Mutating a minibinder against a Burkholderiales copper-binding protein

The starting design is an 80-residue minibinder that rests two helices against a copper-binding protein from Burkholderiales. Every structure here is computed, and every verdict on binding comes from calculation rather than experiment.

Target sequence: MKWVFAFLLCGVSMGTVQAHNHAHSHGAGHEAAAPAATDEWVDGEVRKLELAAGKVQLKHGPIKHMDMPPMTMVFHVKEPALLNGLQVGDKLKFRVVREGGKFMVTEIQR

Starting binder: PAVIDMLEAMLEDEDMSEDEQDMFIMLMIRLAREIEGPEFRRELDELLRAFAYLFARGKPVTRPMRRLRRFLRRLRRASQ

The two are predicted to dock like this:
Amino acid sequence: MKWVFAFLLCGVSMGTVQAHNHAHSHGAGHEAAAPAATDEWVDGEVRKLELAAGKVQLKHGPIKHMDMPPMTMVFHVKEPALLNGLQVGDKLKFRVVREGGKFMVTEIQR
Amino acid sequence: PAVIDMLEAMLEDEDMSEDEQDMFIMLMIRLAREIEGPEFRRELDELLRAFAYLFARGKPVTRPMRRLRRFLRRLRRASQ
């Protein structure tokens, strides 16, 4: 049945070859150790704005550093000024960190 | 866990498109697999069925949404 197939594919082949080629190049060594801080720009579209509350609902693309699929959810902004000039329907790129059980937008690029 | 945070962030607004409903259901199923308490798992299963039923009929999910918010708060508190 399908179980044997899944065990063979997941357990044996996927990681070993890649690890041997670049053992010395530990790319993580050059990045800041703060897992919440990242260089990733995420695609988003403004669905709703709550300026007084510092909230924005974004329909966003995948967020790789959080292993998060595309979805629509509410983000909080690090600084209220980040929401200035935004309108519902605007397409933007943003950076985000997980902080205190919330998703905090740290930068917005239009 | 991250799934609770994602669900709570989705629940801050009740309007969901069909694709958002599918993602929401998938996250609830993922959470159900992570829960170890039988009482919490049973309650989440009831909520999941309610959402699936109402989404399939295009009905409002206001009541189960409130129940889920309370449930997630209780689950988060119990995991501390």
């Amino acid at each position: 049945m399908k179980w044997v197939f899944a065990f063979l594919l997941c357990g044996v082949s996927m990681g070993t070859v890649q690890a041997h080629n670049h053992a010395h190049s530990h790319g993580a060594g050059h990045e800041a150790a703060a897992p919440a801080a990242t260089d990733e720009w995420v695609d988003g579209e403004v669905r709703k704005l709550e300026l007084a509350a510092g909230k924005v609902q974004l329909k966003h693309g995948p967020i790789k550093h959080m292993d998060m699929p595309p979805m629509t959810m509410v983000f909080h902004v690090k600084e209220p000024a980040l929401l200035n000039g935004l309108q519902v329907g605007d397409k933007l790129k943003f950076r985000v960190v997980r902080e205190g059980g919330k998703f905090m937008v740290t930068e917005i690029q239009r | 866990p991250a799934v609770i945070d994602m669900l709570e962030a989705m629940l801050e607004d009740e309007d969901m498109s069909e694709d958002e409903q599918d993602m929401f259901i998938m996250l609830m199923i993922r959470l159900a697999r992570e829960i170890e308490g039988p009482e919490f798992r049973r309650e989440l299963d009831e909520l999941l069925r309610a959402f699936a039923y109402l989404f399939a009929r295009g009905k409002p999910v206001t009541r189960p949404m409130r129940r889920l918010r309370r449930f997630l708060r209780r689950l988060r508190r119990a995991s501390q």

On the binder's first helix, Met6, Ala9 and Met10 cover a greasy patch formed by target Met68, Met71, Met73 and Phe103. Binder Asp5, Glu12, Asp13 and Glu20 form salt bridges with target Arg98, Lys55, Lys48 and Arg47, respectively. From the second helix, binder Met23 and Leu27 touch target Pro69 and Met71. Each mutant is built on the running best, initially this design, and compared with it.

Q: Should E20K be avoided?

A: Yes, predicted binding drops sharply. Binder Glu20 pairs with target Arg47 and hydrogen-bonds to Thr72, whereas the lysine mutant finds no reliable placement. A positive charge beside that arginine probably repels it.

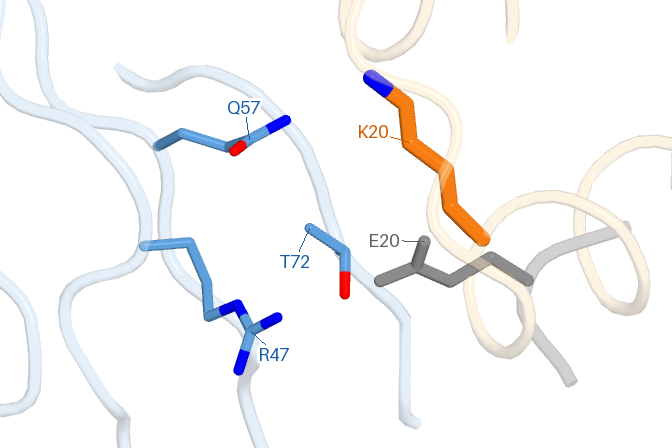
E20K near target Arg47, Gln57 and Thr72, with the old side chain gray, the new one orange and target residues blue. Dashes in these pictures mark polar contacts in a single prediction; the text counts only contacts that most of the models share.

Q: True or false: E12D/E20D would outperform the running best.

A: False, it is predicted to do far worse. Binder Glu12, which pairs with target Lys55 and touches Val74, is shortened along with Glu20, and the docking becomes uncertain. Reach may matter as well as charge, but neither mutation can be blamed alone.

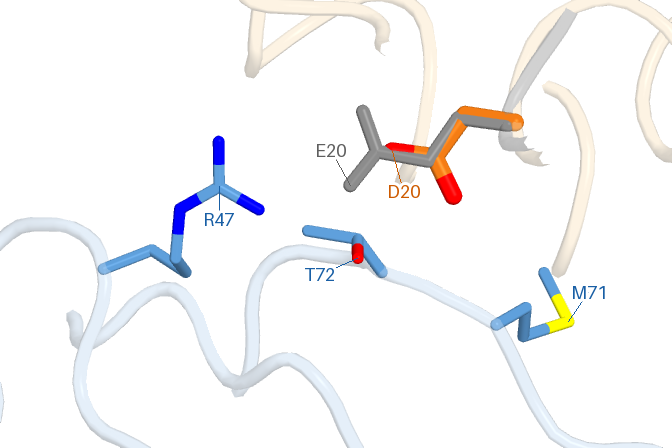
E20D laid onto the earlier pose, near target Arg47, Met71 and Thr72.

Q: Would D5Q/M10L bind more weakly than the running best, or more strongly?

A: More weakly, by prediction, and with no dependable pose. Glutamine lacks the charge that binder Asp5 offers target Arg98, while branched leucine may fit against target Met71 less well than flexible methionine. Either could be responsible.

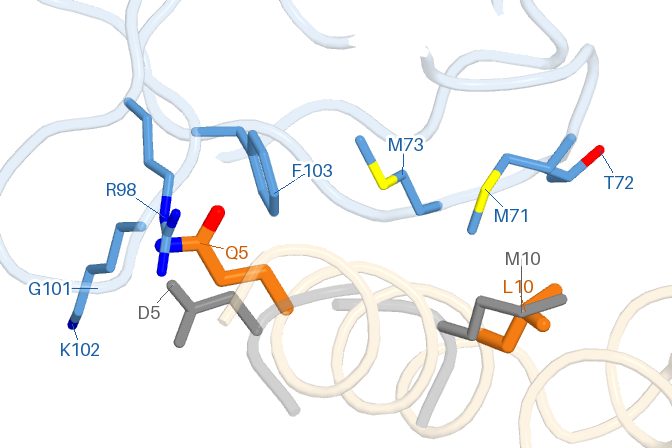
D5Q/M10L laid onto the earlier pose, with target Met71, Met73, Arg98 and Phe103.

Q: Does E20G retain less affinity than the running best?

A: No, predicted affinity is about the same. Glycine gives up the links to target Arg47 and Thr72, but the binder shifts: its Asp19 pairs with target Arg47 and Lys59, and its Glu12 hydrogen-bonds to target His76. These contacts seem to compensate, making Glu20 dispensable. The starting design stays.

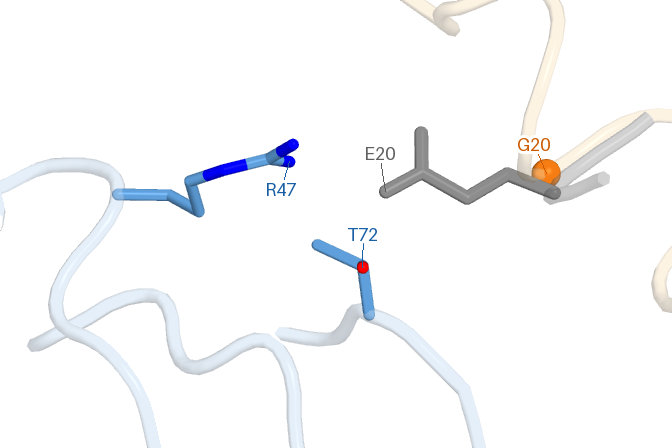
E20G beside target Arg47 and Thr72.

Q: Should D5K be avoided?

A: Yes, modelled binding falls, and no clear pose emerges. Binder Asp5 lies against target Gly101 and Phe103 while pairing with Arg98. Lysine likely turns that attraction into repulsion.

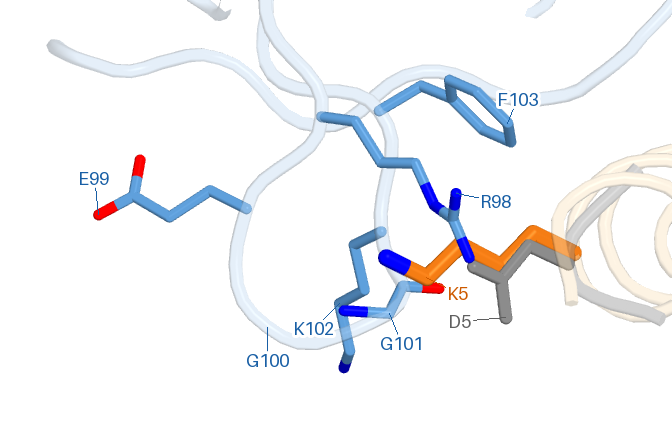
D5K laid onto the earlier pose, near target Arg98, Gly101 and Phe103.

Q: True or false: M10H would bind better than the running best.

A: False, it is expected to fall far short. Binder Met10 nestles against target Met71, but with histidine the binder has no convincing position. A rigid, polar ring probably suits this greasy surface poorly.

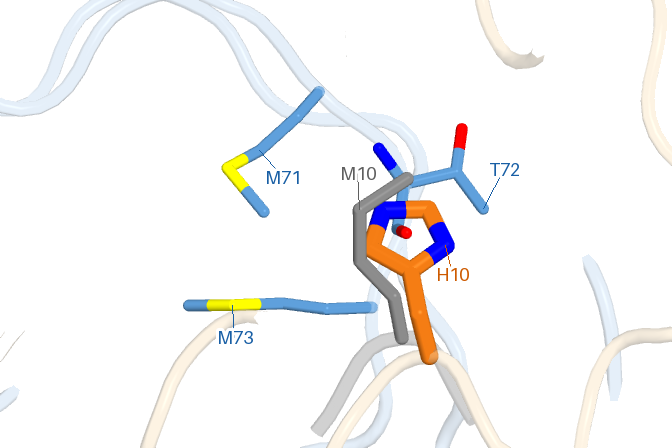
M10H laid onto the earlier pose, by target Met71, Thr72 and Met73.

Q: Would D5S/E20N bind more weakly or more strongly?

A: Much more weakly, the prediction says, with the pose unresolved. The binder loses the acids facing target Arg98 and Arg47. Since glycine is tolerated at binder position 20, losing Asp5 is a plausible cause, though asparagine may do its own harm.

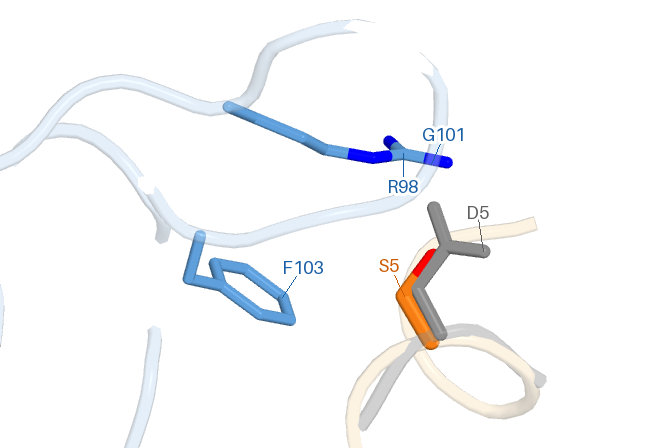
D5S laid onto the earlier pose, with target Arg98, Gly101 and Phe103.

Q: Does P1D retain less affinity than the running best?

A: Yes, far less in the model. Binder Pro1, just before the first helix, only grazes target Arg98. An acid looks like a natural partner, yet no trustworthy pose results, and the contacts do not explain why.

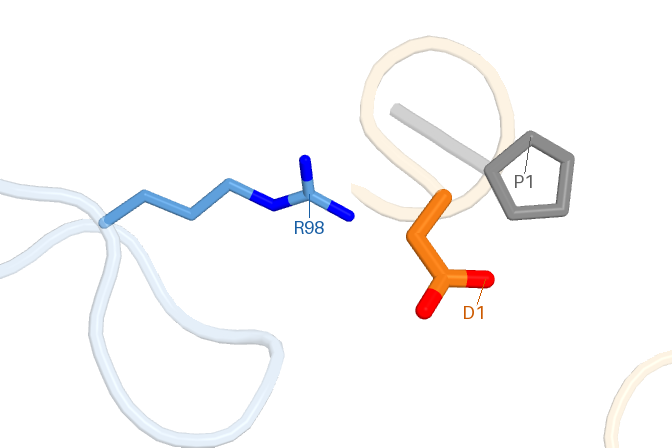
P1D laid onto the earlier pose, beside target Arg98.

Q: Should A2D/D5V be avoided?

A: Yes, computed binding drops steeply. The acid moves from binder position 5 to position 2, where alanine only brushes target Arg98, and the binder no longer settles. The new aspartate apparently cannot stand in for the old, although the two mutations are not separated.

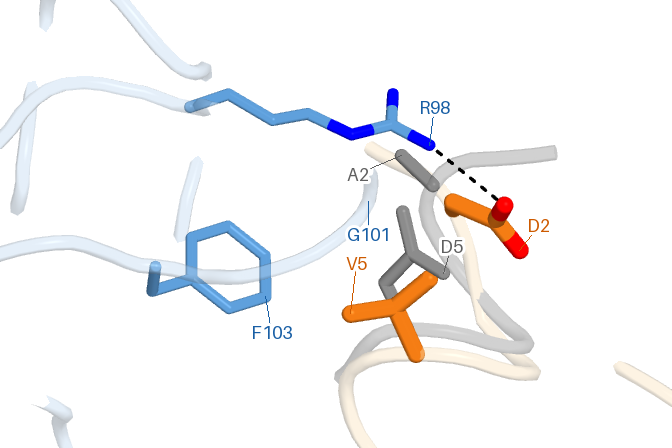
A2D/D5V near target Arg98, Gly101 and Phe103.

Q: True or false: A2M would outperform the running best.

A: True, it is predicted to bind better. Where alanine hardly reaches the target, methionine lies against target Met66, Arg98 and Phe103, probably extending the nonpolar interface. The pose shifts, bringing binder Met6 onto target Met71 and taking binder Asp13 off target Gln57. A2M is carried forward.

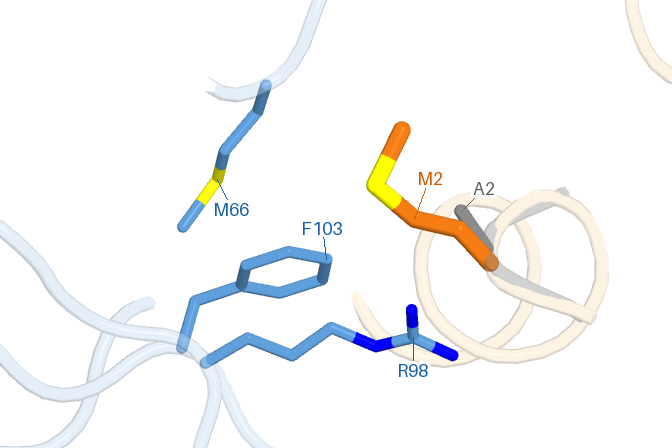
A2M with target Met66, Arg98 and Phe103, the old binder laid onto the new pose.

Q: Would A9M bind more weakly or more strongly?

A: Far more weakly, by prediction, with no credible pose. Binder Ala9 sits against target Met73 and Phe103, close enough for a backbone-to-backbone hydrogen bond with Val74. Methionine is probably too bulky for that approach.

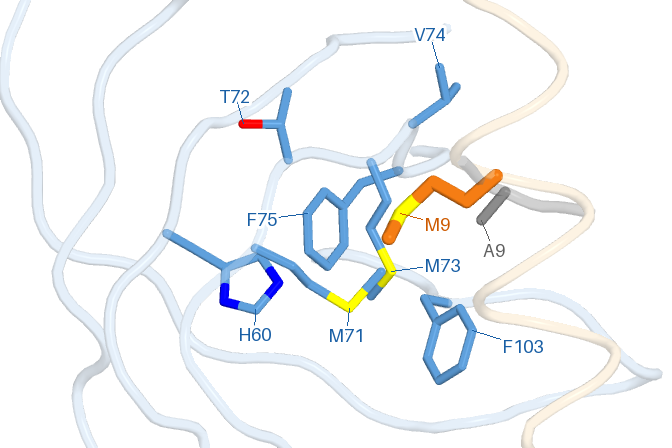
A9M laid onto the earlier pose, among target Met71, Met73, Val74 and Phe103.

Q: Does M23D/L31A retain less affinity than the running best?

A: No, it is predicted to hold more. On the second helix, binder position 23 trades target Pro69 for Met71, while position 31 has no lasting target contact before or after. As the pose shifts, binder Glu12 hydrogen-bonds to target His76, binder Asp13 regains target Gln57, and binder Glu20 loses its bonds to target Arg47 and Thr72. The reseating may explain the gain, but neither mutation earns sole credit. Both are kept.

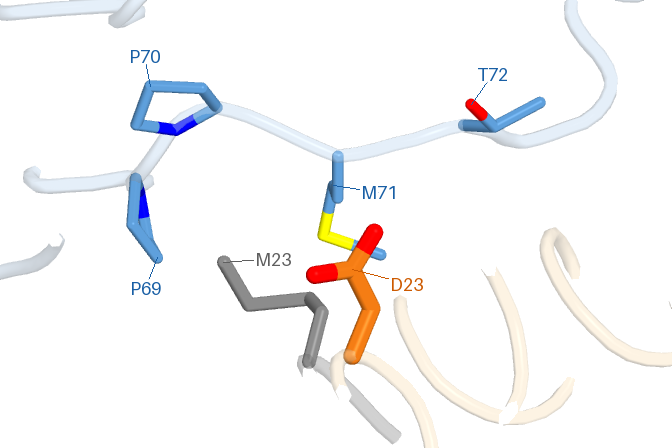
M23D near target Pro69, Pro70, Met71 and Thr72.

Q: Should I29V be avoided?

A: Not necessarily; it is predicted to be neutral. Neither residue holds a steady target contact from this second-helix position, so trimming a methyl group seems to matter little. Binder Ile29 stays.

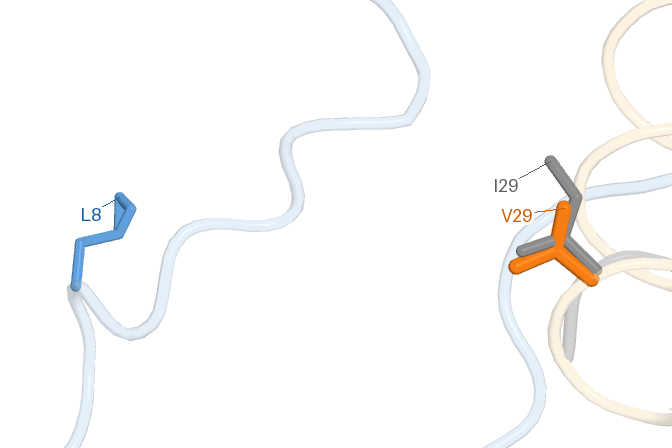
I29V near target Leu8.

Q: True or false: R30Y would bind better than the running best.

A: False, it is expected to bind far worse, and its placement is doubtful. Binder Arg30 hydrogen-bonds from the second helix to the backbone of target Asp67. A stiff, uncharged tyrosine probably cannot reproduce that link.

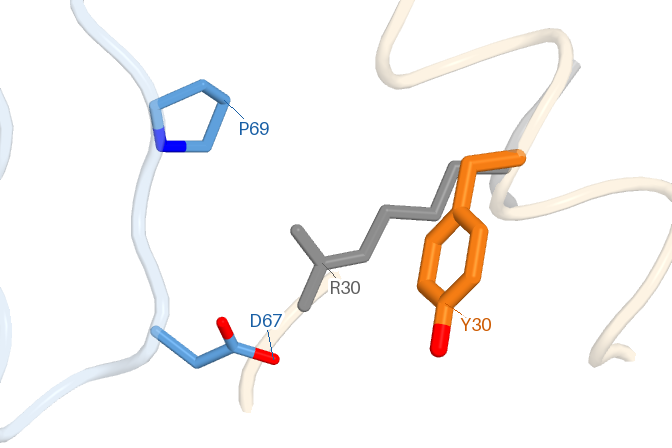
R30Y laid onto the earlier pose, by target Asp67 and Pro69.

Q: Would D13I bind more weakly or more strongly?

A: More strongly, the model suggests. In the loop after the first helix, binder Asp13 pairs with target Lys48 and touches Gln57. Isoleucine rests on target Gln57 and Thr72, while binder Glu14 takes over the salt bridge, so the mutant seems to gain packing without losing the charge pair. Binder Met6 also reaches target Met73 and the Pro1 backbone bonds to target Arg98, though binder Met10 and Leu27 leave target Met71. D13I joins the running best.

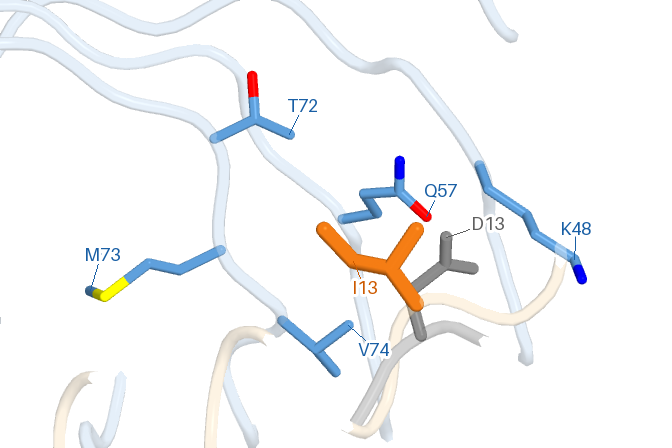
D13I with target Lys48, Gln57, Thr72, Met73 and Val74.

Q: Does S17T retain less affinity than the running best?

A: No, about the same is predicted. Neither side chain engages the target consistently from this loop. Binder Met10 regains target Met71 while binder Asp22 leaves target Trp3, and the mutation is not kept.

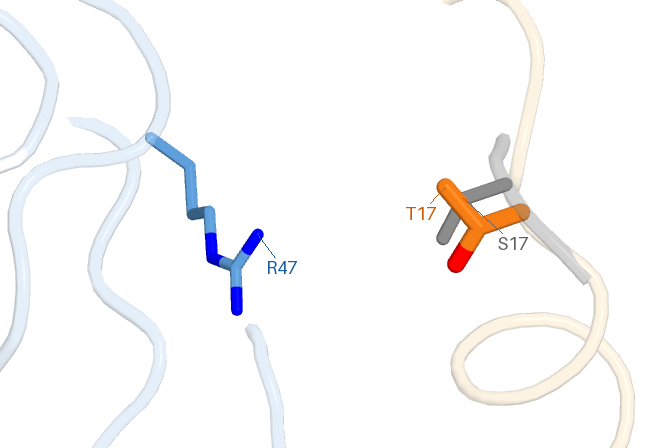
S17T near target Arg47.

Q: Should M10R be avoided?

A: Yes, predicted binding declines. Binder Met10 now only skims target Thr72 and Met73, whereas arginine reaches Met71 and the pose shifts. Binder Ile13 and Glu20 gain contacts, but binder Met6 loses target Met71 and Met73, and Pro1 loses its bond to target Arg98. Disturbing the nonpolar core probably outweighs the gains.

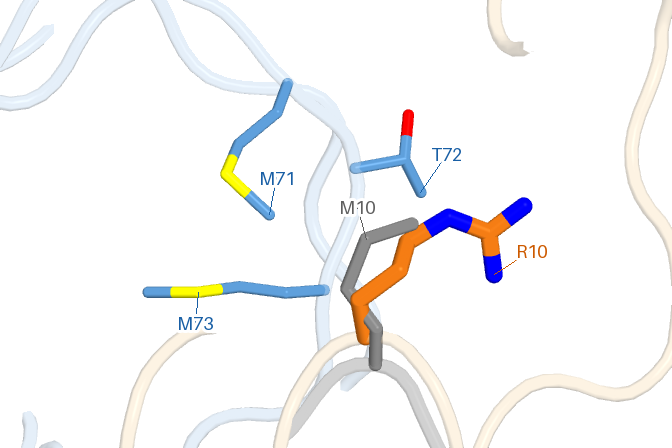
M10R beside target Met71, Thr72 and Met73.

Q: True or false: E12L/E14Y would outperform the running best.

A: False, it is predicted to do much worse. The binder acids paired with target Lys55 and Lys48 both go, neither replacement keeps a target contact, and the binder docks differently. Losing the salt bridges likely matters, though their shares are unknown.

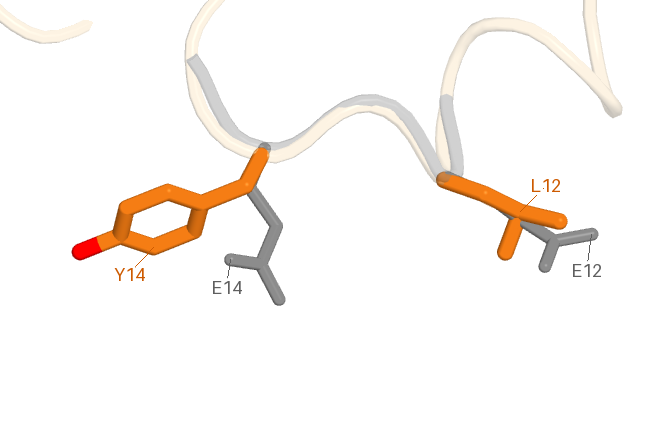
E12L/E14Y, with the old binder laid onto the new pose and no target residue near enough to draw.

The best design overall carries A2M/D13I/M23D/L31A. It has a confidently modelled interface and is predicted to bind far better than the start.

Final binder: PMVIDMLEAMLEIEDMSEDEQDDFIMLMIRAAREIEGPEFRRELDELLRAFAYLFARGKPVTRPMRRLRRFLRRLRRASQ

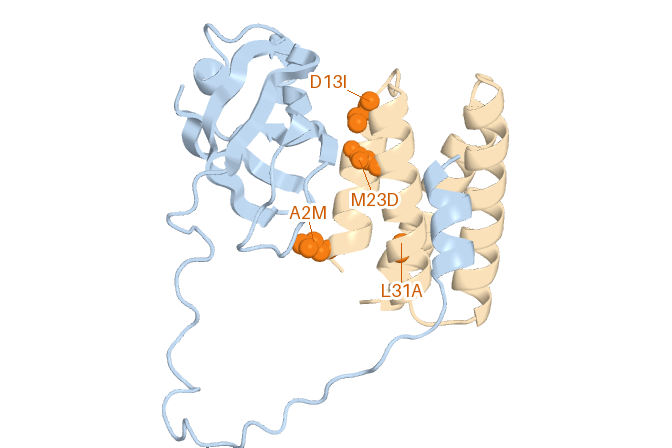
The final complex, with the target pale blue, the binder pale orange and the changed side chains as orange spheres.

Q: What does this target want from a binder?

A: The predictions favor a nonpolar core edged with acids. Flexible methionines at binder positions 2 and 6 cover target Met66, Met68, Met71, Met73 and Phe103, small Ala9 permits the backbone bond to target Val74, and hydrophobic Ile13 rests on target Gln57 and Thr72. Binder Asp5, Glu12 and Glu14 pair with target Arg98, Lys55 and Lys48. On the second helix, binder Asp23, introduced together with Ala31, hydrogen-bonds to the backbone of target Thr72, while binder Asp22 meets target Lys2 and Trp3, and binder Ile29 touches target Phe7 in the final model.

On the binder, the predictions argue against bulk at position 9, histidine or arginine at 10, lysine at 5 or 20, aspartate at 1, tyrosine in place of Arg30, and removing the acids at 12 and 14 together. They tolerate conservative changes at 17 and 29 and, in the starting design, glycine at 20.